Interviewer: The target is an endonuclease domain-containing protein from Oleomonas cavernae, and the binder is a 70-residue minibinder.

Target sequence: MTVSPQTLVARRLRRDATEAEKRLWRALLEANLIWKFRRQHPIGPYFVDFACPKRRLVIELDGGQHALSVAADASRTAVIARHGYRVIRFWNNEVMTNLTGVIEEIRRHLEAA

Starting binder sequence: MELEDLSVEQYLRLLRKAVRKMKRKGYTPANDPFRLYGNAEIEGDTITFRLFVKDKNGEYRYVRIPVKIN

Predicted structure:
Amino acid sequence: MTVSPQTLVARRLRRDATEAEKRLWRALLEANLIWKFRRQHPIGPYFVDFACPKRRLVIELDGGQHALSVAADASRTAVIARHGYRVIRFWNNEVMTNLTGVIEEIRRHLEAA
Amino acid sequence: MELEDLSVEQYLRLLRKAVRKMKRKGYTPANDPFRLYGNAEIEGDTITFRLFVKDKNGEYRYVRIPVKIN
């Protein structure tokens, strides 16, 4: 039984997205951040990738394939903002190539009021 | 004023200005900033975009580029 080339690409993309989430989660646990994050946290009609409720910060990872649009993201962000949360976004490859910078950006947002 | 108060059209217009400024400073985009919404903060009449770039040494980093809203 042979696996199609398209299936192999899809598996790699899903594996890379999972690795970015795992890598960021581990880094959040290890980064000497005093703020607790939760994975797949419900806010309004959405489950967000990571949330820090005490600082009202949402982090979302994007796999590089995005359906549509800045407009859809803007609408999602606006709904999340009505629940008191700010949203910051990173591409999965930013996590894979610049994890130190990603953590410093997150720290900056946690320390901003 | 909050980021969400800008229309998508206004947001994209301001982002285009930020990308031009970033390129004039010698940075190269490391991803497509027009595909990832919301990495910006408004303070007063200024929006500041966080952009993922390569510097002249080829190193990935974030830069913050302020643009006047009006």

Where on the target does the binder sit?

Designer: Over a strand running from Val87 to Phe90, the loop residue Trp91, and nearby helices. These offer small side chains such as Val70, Ala74 and Thr77, and charged ones such as Glu94, Glu105 and Arg108. Every structure and binding outcome here comes from computation rather than experiment.

Interviewer: The starting design is the current lead. Does Asn39Glu strengthen or weaken its complex with the target?

Designer: It is predicted to weaken it greatly. The binder's Asn39, in a loop, hydrogen-bonds to the backbone of the target's Arg89, and with glutamate no reliable pose emerges. Plausibly the position needs the amide's hydrogen-bond donor, which a carboxylate lacks.

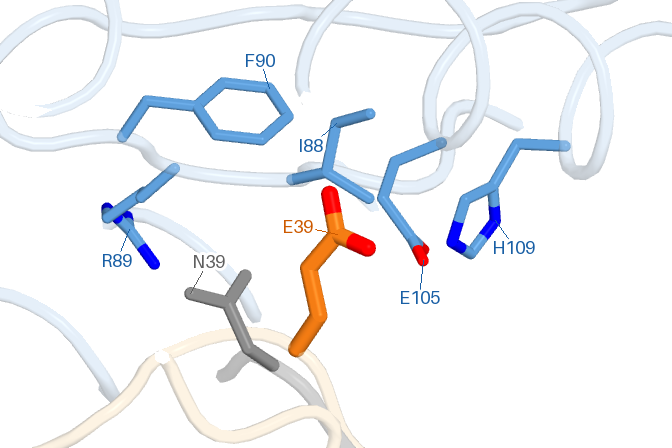
Asn39Glu laid onto the earlier pose, with the old side chain gray, the new one orange, and target residues including Ile88, Arg89 and Phe90 blue. Each close-up shows one of several predicted models, with close polar atoms joined by dashes; the description keeps to bonds found in a majority of the models.

Interviewer: Is binding gained or reduced with Glu41Gln?

Designer: Neither; predicted binding is about unchanged. Glu41, on the binder's first strand, forms a salt bridge with the target's Arg108. Glutamine gives that up and only grazes the target's His109, so the bridge seems to contribute little.

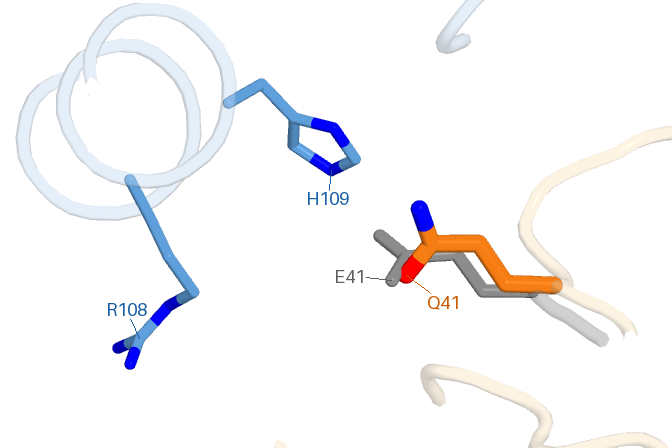
Glu41Gln beside the target's Arg108 and His109.

Interviewer: Tell me whether Arg35Leu improves affinity.

Designer: No, computed affinity is steady. The binder's loop residue Arg35 lies against the target's Trp91 and hydrogen-bonds to the backbone of its Gly64. Leucine loses that bond, keeps the tryptophan contact and reaches the target's Ala67, apparently an even trade.

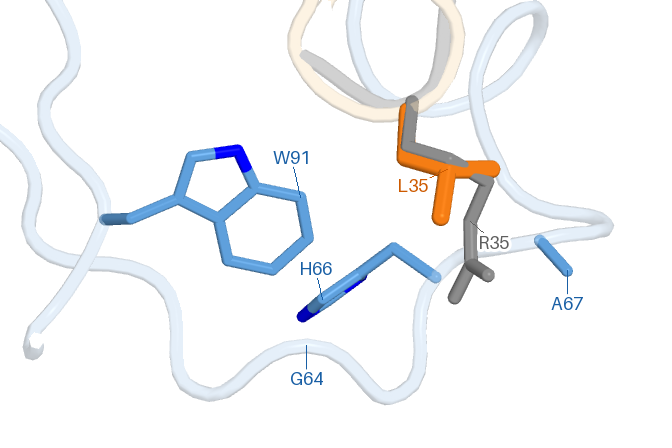
Arg35Leu with the target's Gly64, Ala67 and Trp91.

Interviewer: Does Leu36Arg strengthen how the binder holds onto the target?

Designer: No, modelled binding gets far weaker. Leu36, in the same binder loop, nestles among the target's Asp62, Arg89, Phe90 and Trp91. The arginine variant has no dependable pose. A long, charged side chain probably suits neither those aromatic rings nor the neighboring positive charge.

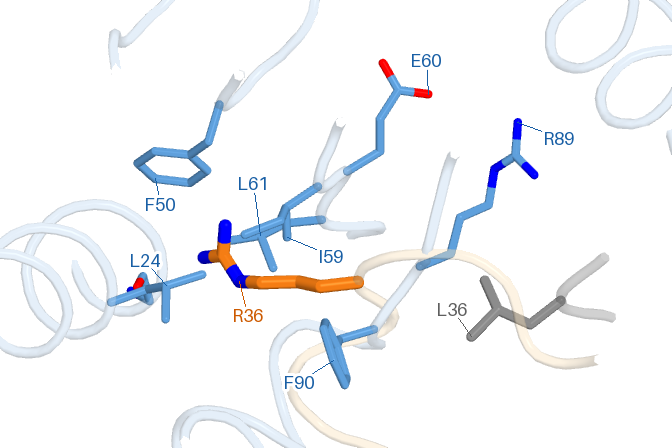
Leu36Arg laid onto the earlier pose, with target residues including Glu60, Arg89 and Phe90.

Interviewer: Does Arg35Pro leave affinity intact?

Designer: No, predicted affinity drops sharply. Where arginine meets the target's Gly64 and Trp91, proline leaves the binder without a convincing placement. Since leucine is tolerated here, the likely trouble is proline's ring, which restricts the loop's backbone and removes its amide hydrogen.

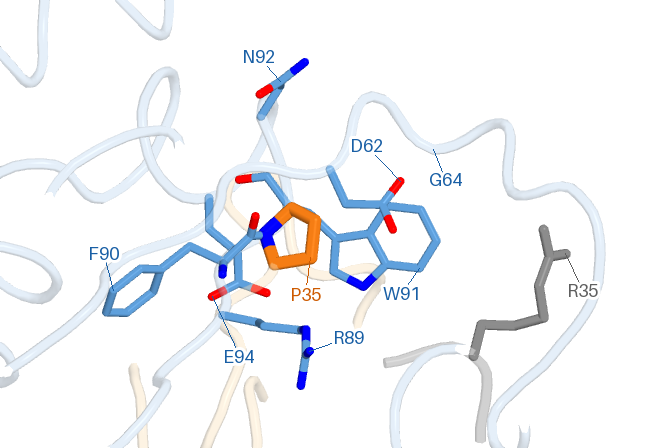
Arg35Pro laid onto the earlier pose, near the target's Asp62, Gly64 and Trp91.

Interviewer: If the binder carried Arg35Lys, would its binding get stronger?

Designer: No, it would be expected to stay about the same. Lysine keeps the charge and the contact with the target's Trp91, but loses the bond to its Gly64. As with leucine, that hydrogen bond looks dispensable.

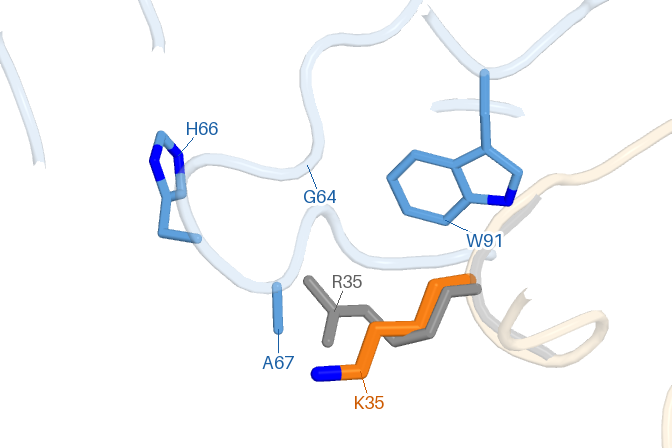
Arg35Lys with the target's Gly64, His66, Ala67 and Trp91.

Interviewer: Does Glu41His strengthen or weaken the complex?

Designer: It does neither in the prediction. Histidine loses the salt bridge to the target's Arg108 and finds no lasting partner. The binder's Arg50 also loses its bridge to the target's Glu94, and the binder's Tyr62 stops leaning on that glutamate, all at little apparent cost.

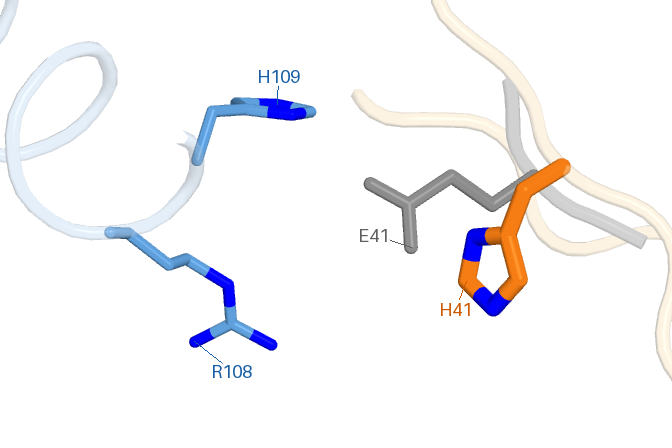
Glu41His near the target's Arg108 and His109.

Interviewer: Is binding gained or reduced with Glu41Ser?

Designer: Neither; computed binding is essentially unchanged. The short serine makes no stable contact in place of the bridge to the target's Arg108. With glutamine, histidine and serine all tolerated, this position looks peripheral. The starting design remains the current lead.

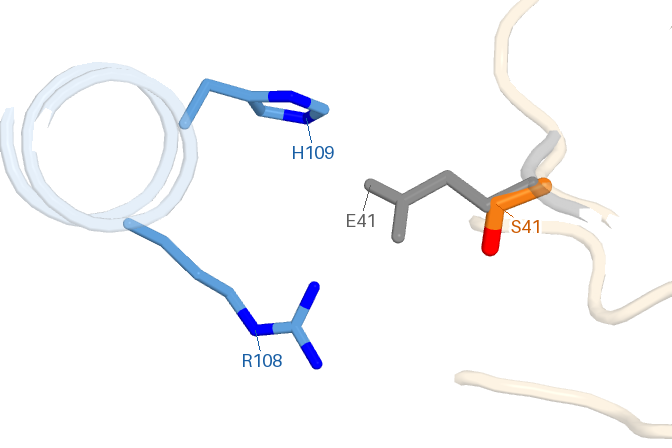
Glu41Ser with the target's Arg108 and His109.

Interviewer: Does Arg64Tyr improve the binder's affinity?

Designer: Yes, predicted affinity improves, and this becomes the current lead. Arg64, on the binder's third strand, forms a salt bridge with the target's Glu105 but also presses against the target's positively charged Arg108. Tyrosine hydrogen-bonds to the same glutamate without carrying a charge, so relief from repulsion may explain the gain. It comes even though the target's Glu105 loses contact with the binder's Tyr62 and now lies near the binder's like-charged Glu41.

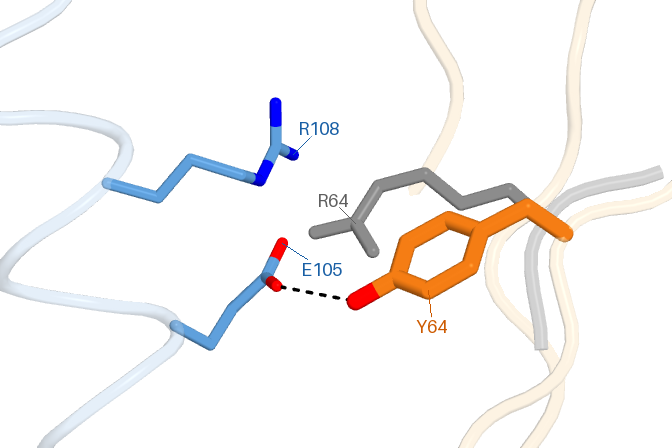
Arg64Tyr with the target's Glu105 and Arg108.

Interviewer: Does Tyr37Arg strengthen that lead's hold on the target?

Designer: No, binding is predicted to get much weaker. The binder's loop residue Tyr37 spreads across the target's Val70, Asp73, Ala74 and Thr77, while its backbone hydrogen-bonds to the target's Arg89. Arginine yields no trustworthy pose. That helical surface seems to prefer a broad ring to a flexible, charged chain.

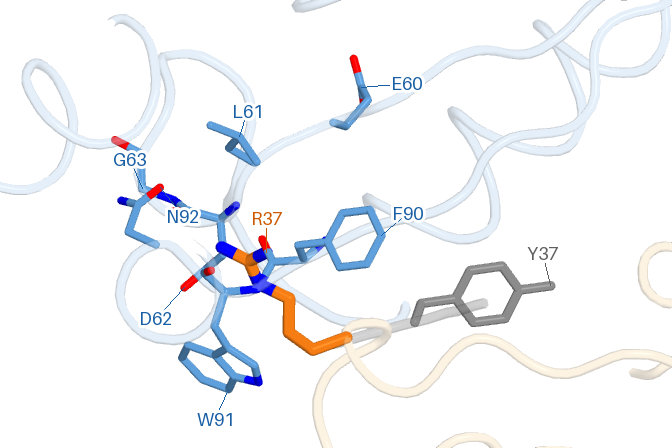
Tyr37Arg laid onto the earlier pose, with target residues including Asp62, Phe90 and Trp91.

Interviewer: Does Leu36Ala+Tyr62Ala leave affinity intact?

Designer: No, modelled affinity drops. Of leucine's target partners, the binder's Ala36 keeps only Trp91. Tyr62, on the binder's third strand, touches the target's Phe90 and Gly101 and hydrogen-bonds to its Glu94, whereas alanine merely brushes the target's Asn98. Other contacts shift, with the binder's Phe52 reaching the target's Trp91 and Asn93. Lost packing is a likely cause, but this trial cannot divide the cost between the mutations.

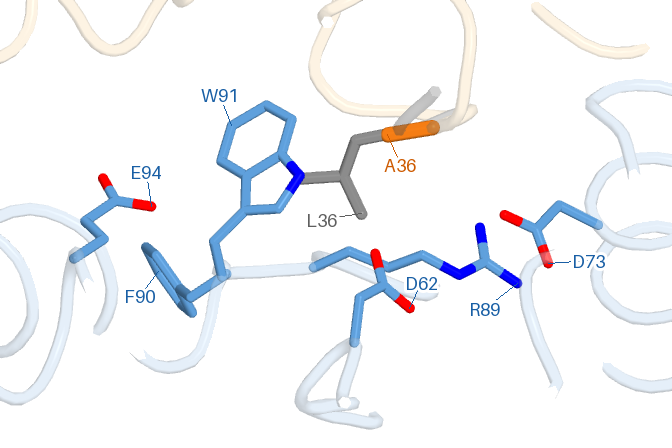
Leu36Ala with the target's Asp62, Arg89, Phe90 and Trp91.

Interviewer: If the binder carried Glu4Ile+Glu9Lys, would its binding get stronger?

Designer: Yes, it is predicted to get stronger, and both mutations join Arg64Tyr in the current lead. Glu4, in the binder's opening loop, rests on the target's Thr77 and Ala78; isoleucine contacts just the alanine. Position 9, in the binder's first helix, has no consistent target contact before or after. A nonpolar residue may suit that patch, or the more positive overall charge may help, but neither mutation is tested alone.

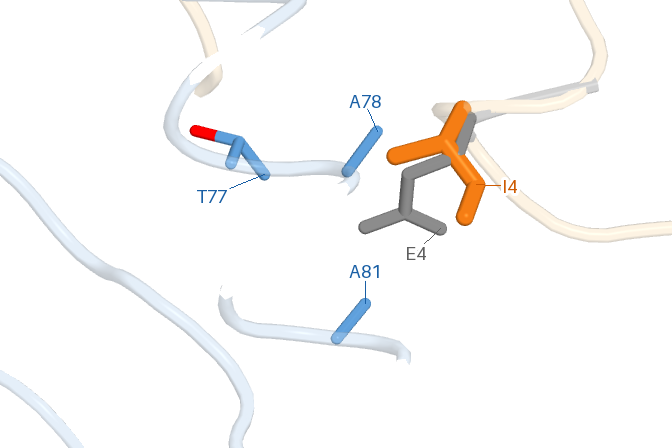
Glu4Ile beside the target's Thr77, Ala78 and Ala81.

Interviewer: Does Tyr62Leu strengthen or weaken the complex?

Designer: It weakens the computed complex. In the current lead, the binder's Tyr62 lies against the target's Phe90, Glu94 and Gly101 and hydrogen-bonds to that glutamate. Leucine retains only the glycine contact, and the binder's Asn31 also loses its bond to the target's Glu94. Hydrophobicity alone seems insufficient; the ring's reach and its hydroxyl probably matter.

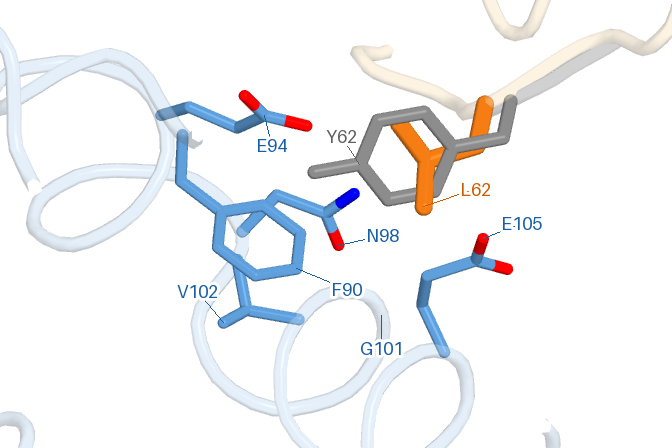
Tyr62Leu with the target's Phe90, Glu94 and Gly101.

Interviewer: Tell me whether Tyr37Ile improves affinity.

Designer: No, predicted affinity falls steeply. Isoleucine keeps the backbone bond to the target's Arg89 and still meets its Val70, Asp73 and Ala74, but misses its Thr77. The binder's Tyr11 and Leu36 also lose the target's Val70 and Phe90, respectively. Together with the arginine result, this suggests that tyrosine both covers the helix and helps seat its neighbors.

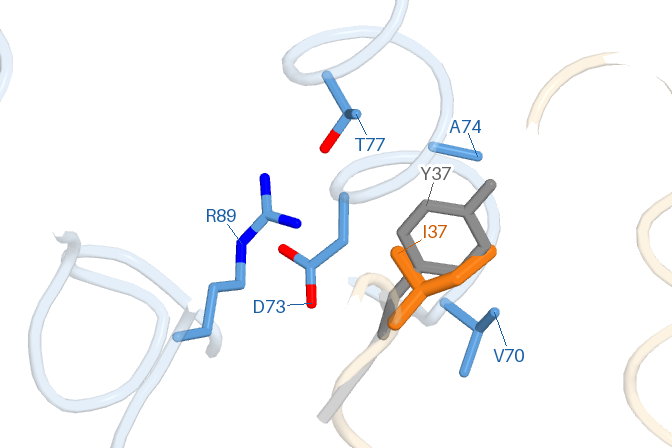
Tyr37Ile with the target's Val70, Asp73, Ala74, Thr77 and Arg89.

Interviewer: Does Ala30Val strengthen the binder's grip?

Designer: Yes, it strengthens modelled binding and is carried into the current lead. Alanine and valine alike only skim the target's Asn93 from this binder loop. Elsewhere, the binder's Val8, Asn31 and Tyr62 lose contacts with the target's Val70, Glu94 and Phe90, respectively. The contacts don't explain this gain.

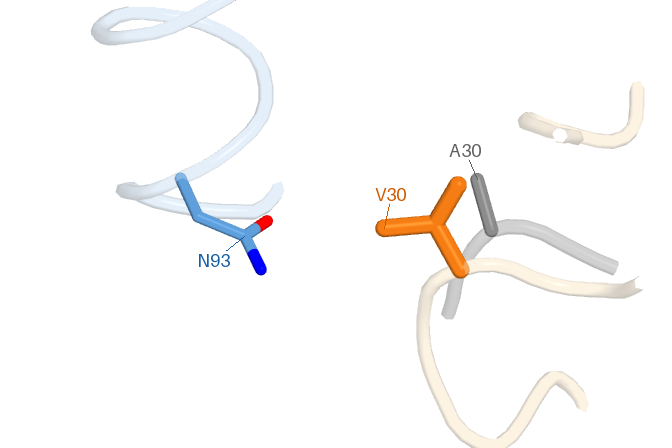
Ala30Val near the target's Asn93.

Interviewer: Does Arg50Val leave affinity intact?

Designer: No, expected affinity drops a long way. Arg50, on the binder's second strand, forms salt bridges with the target's Glu94 and Glu105, lies against its Phe90, and hydrogen-bonds to its Arg89 backbone. Valine scarcely reaches the target's Glu105 and Arg108. It presumably lacks the length, charge and donors needed to span this acidic patch.

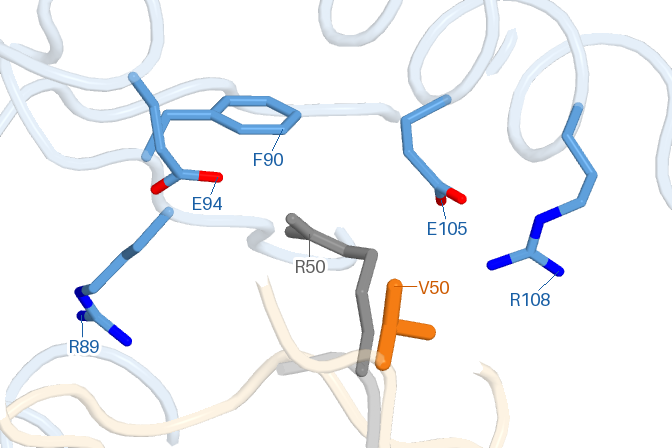
Arg50Val with the target's Arg89, Phe90, Glu94 and Glu105.

Interviewer: Which design comes out best overall?

Designer: The one carrying Glu4Ile+Glu9Lys+Ala30Val+Arg64Tyr. It is predicted to bind far better than the starting design, with a confidently modelled interface.

Final binder sequence: MELIDLSVKQYLRLLRKAVRKMKRKGYTPVNDPFRLYGNAEIEGDTITFRLFVKDKNGEYRYVYIPVKIN

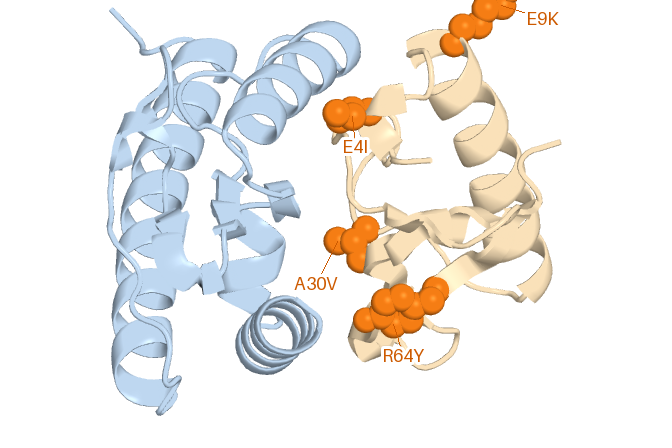
The whole final complex, with the target pale blue, the binder pale orange, and side chains that differ from the start as orange spheres.

Interviewer: What does this target want from a binder?

Designer: The predictions favor a binder loop with hydrophobic Leu36 against the target's Phe90 and Trp91, aromatic Tyr37 across the target helix from Val70 to Thr77, and neutral Asn39 bonding to the target's Arg89 backbone. On the binder's strands, they favor a long, positive Arg50 between the target's Glu94 and Glu105, with tyrosines at binder positions 62 and 64 each hydrogen-bonding to one of those glutamates.

They also favor the binder's Val30, and Ile4 with Lys9 as a pair, though the reasons are uncertain. Binder position 41 accepts several polar side chains, and position 35 accepts arginine, lysine or leucine against the target's Trp91.

In the binder, the predictions argue against proline at 35, arginine at 36 or 37, glutamate at 39, and smaller aliphatic replacements at 37, 50 or 62. They also suggest checking a salt bridge's neighbors, since beside the target's Arg108 a neutral hydrogen-bond donor fares better than another arginine.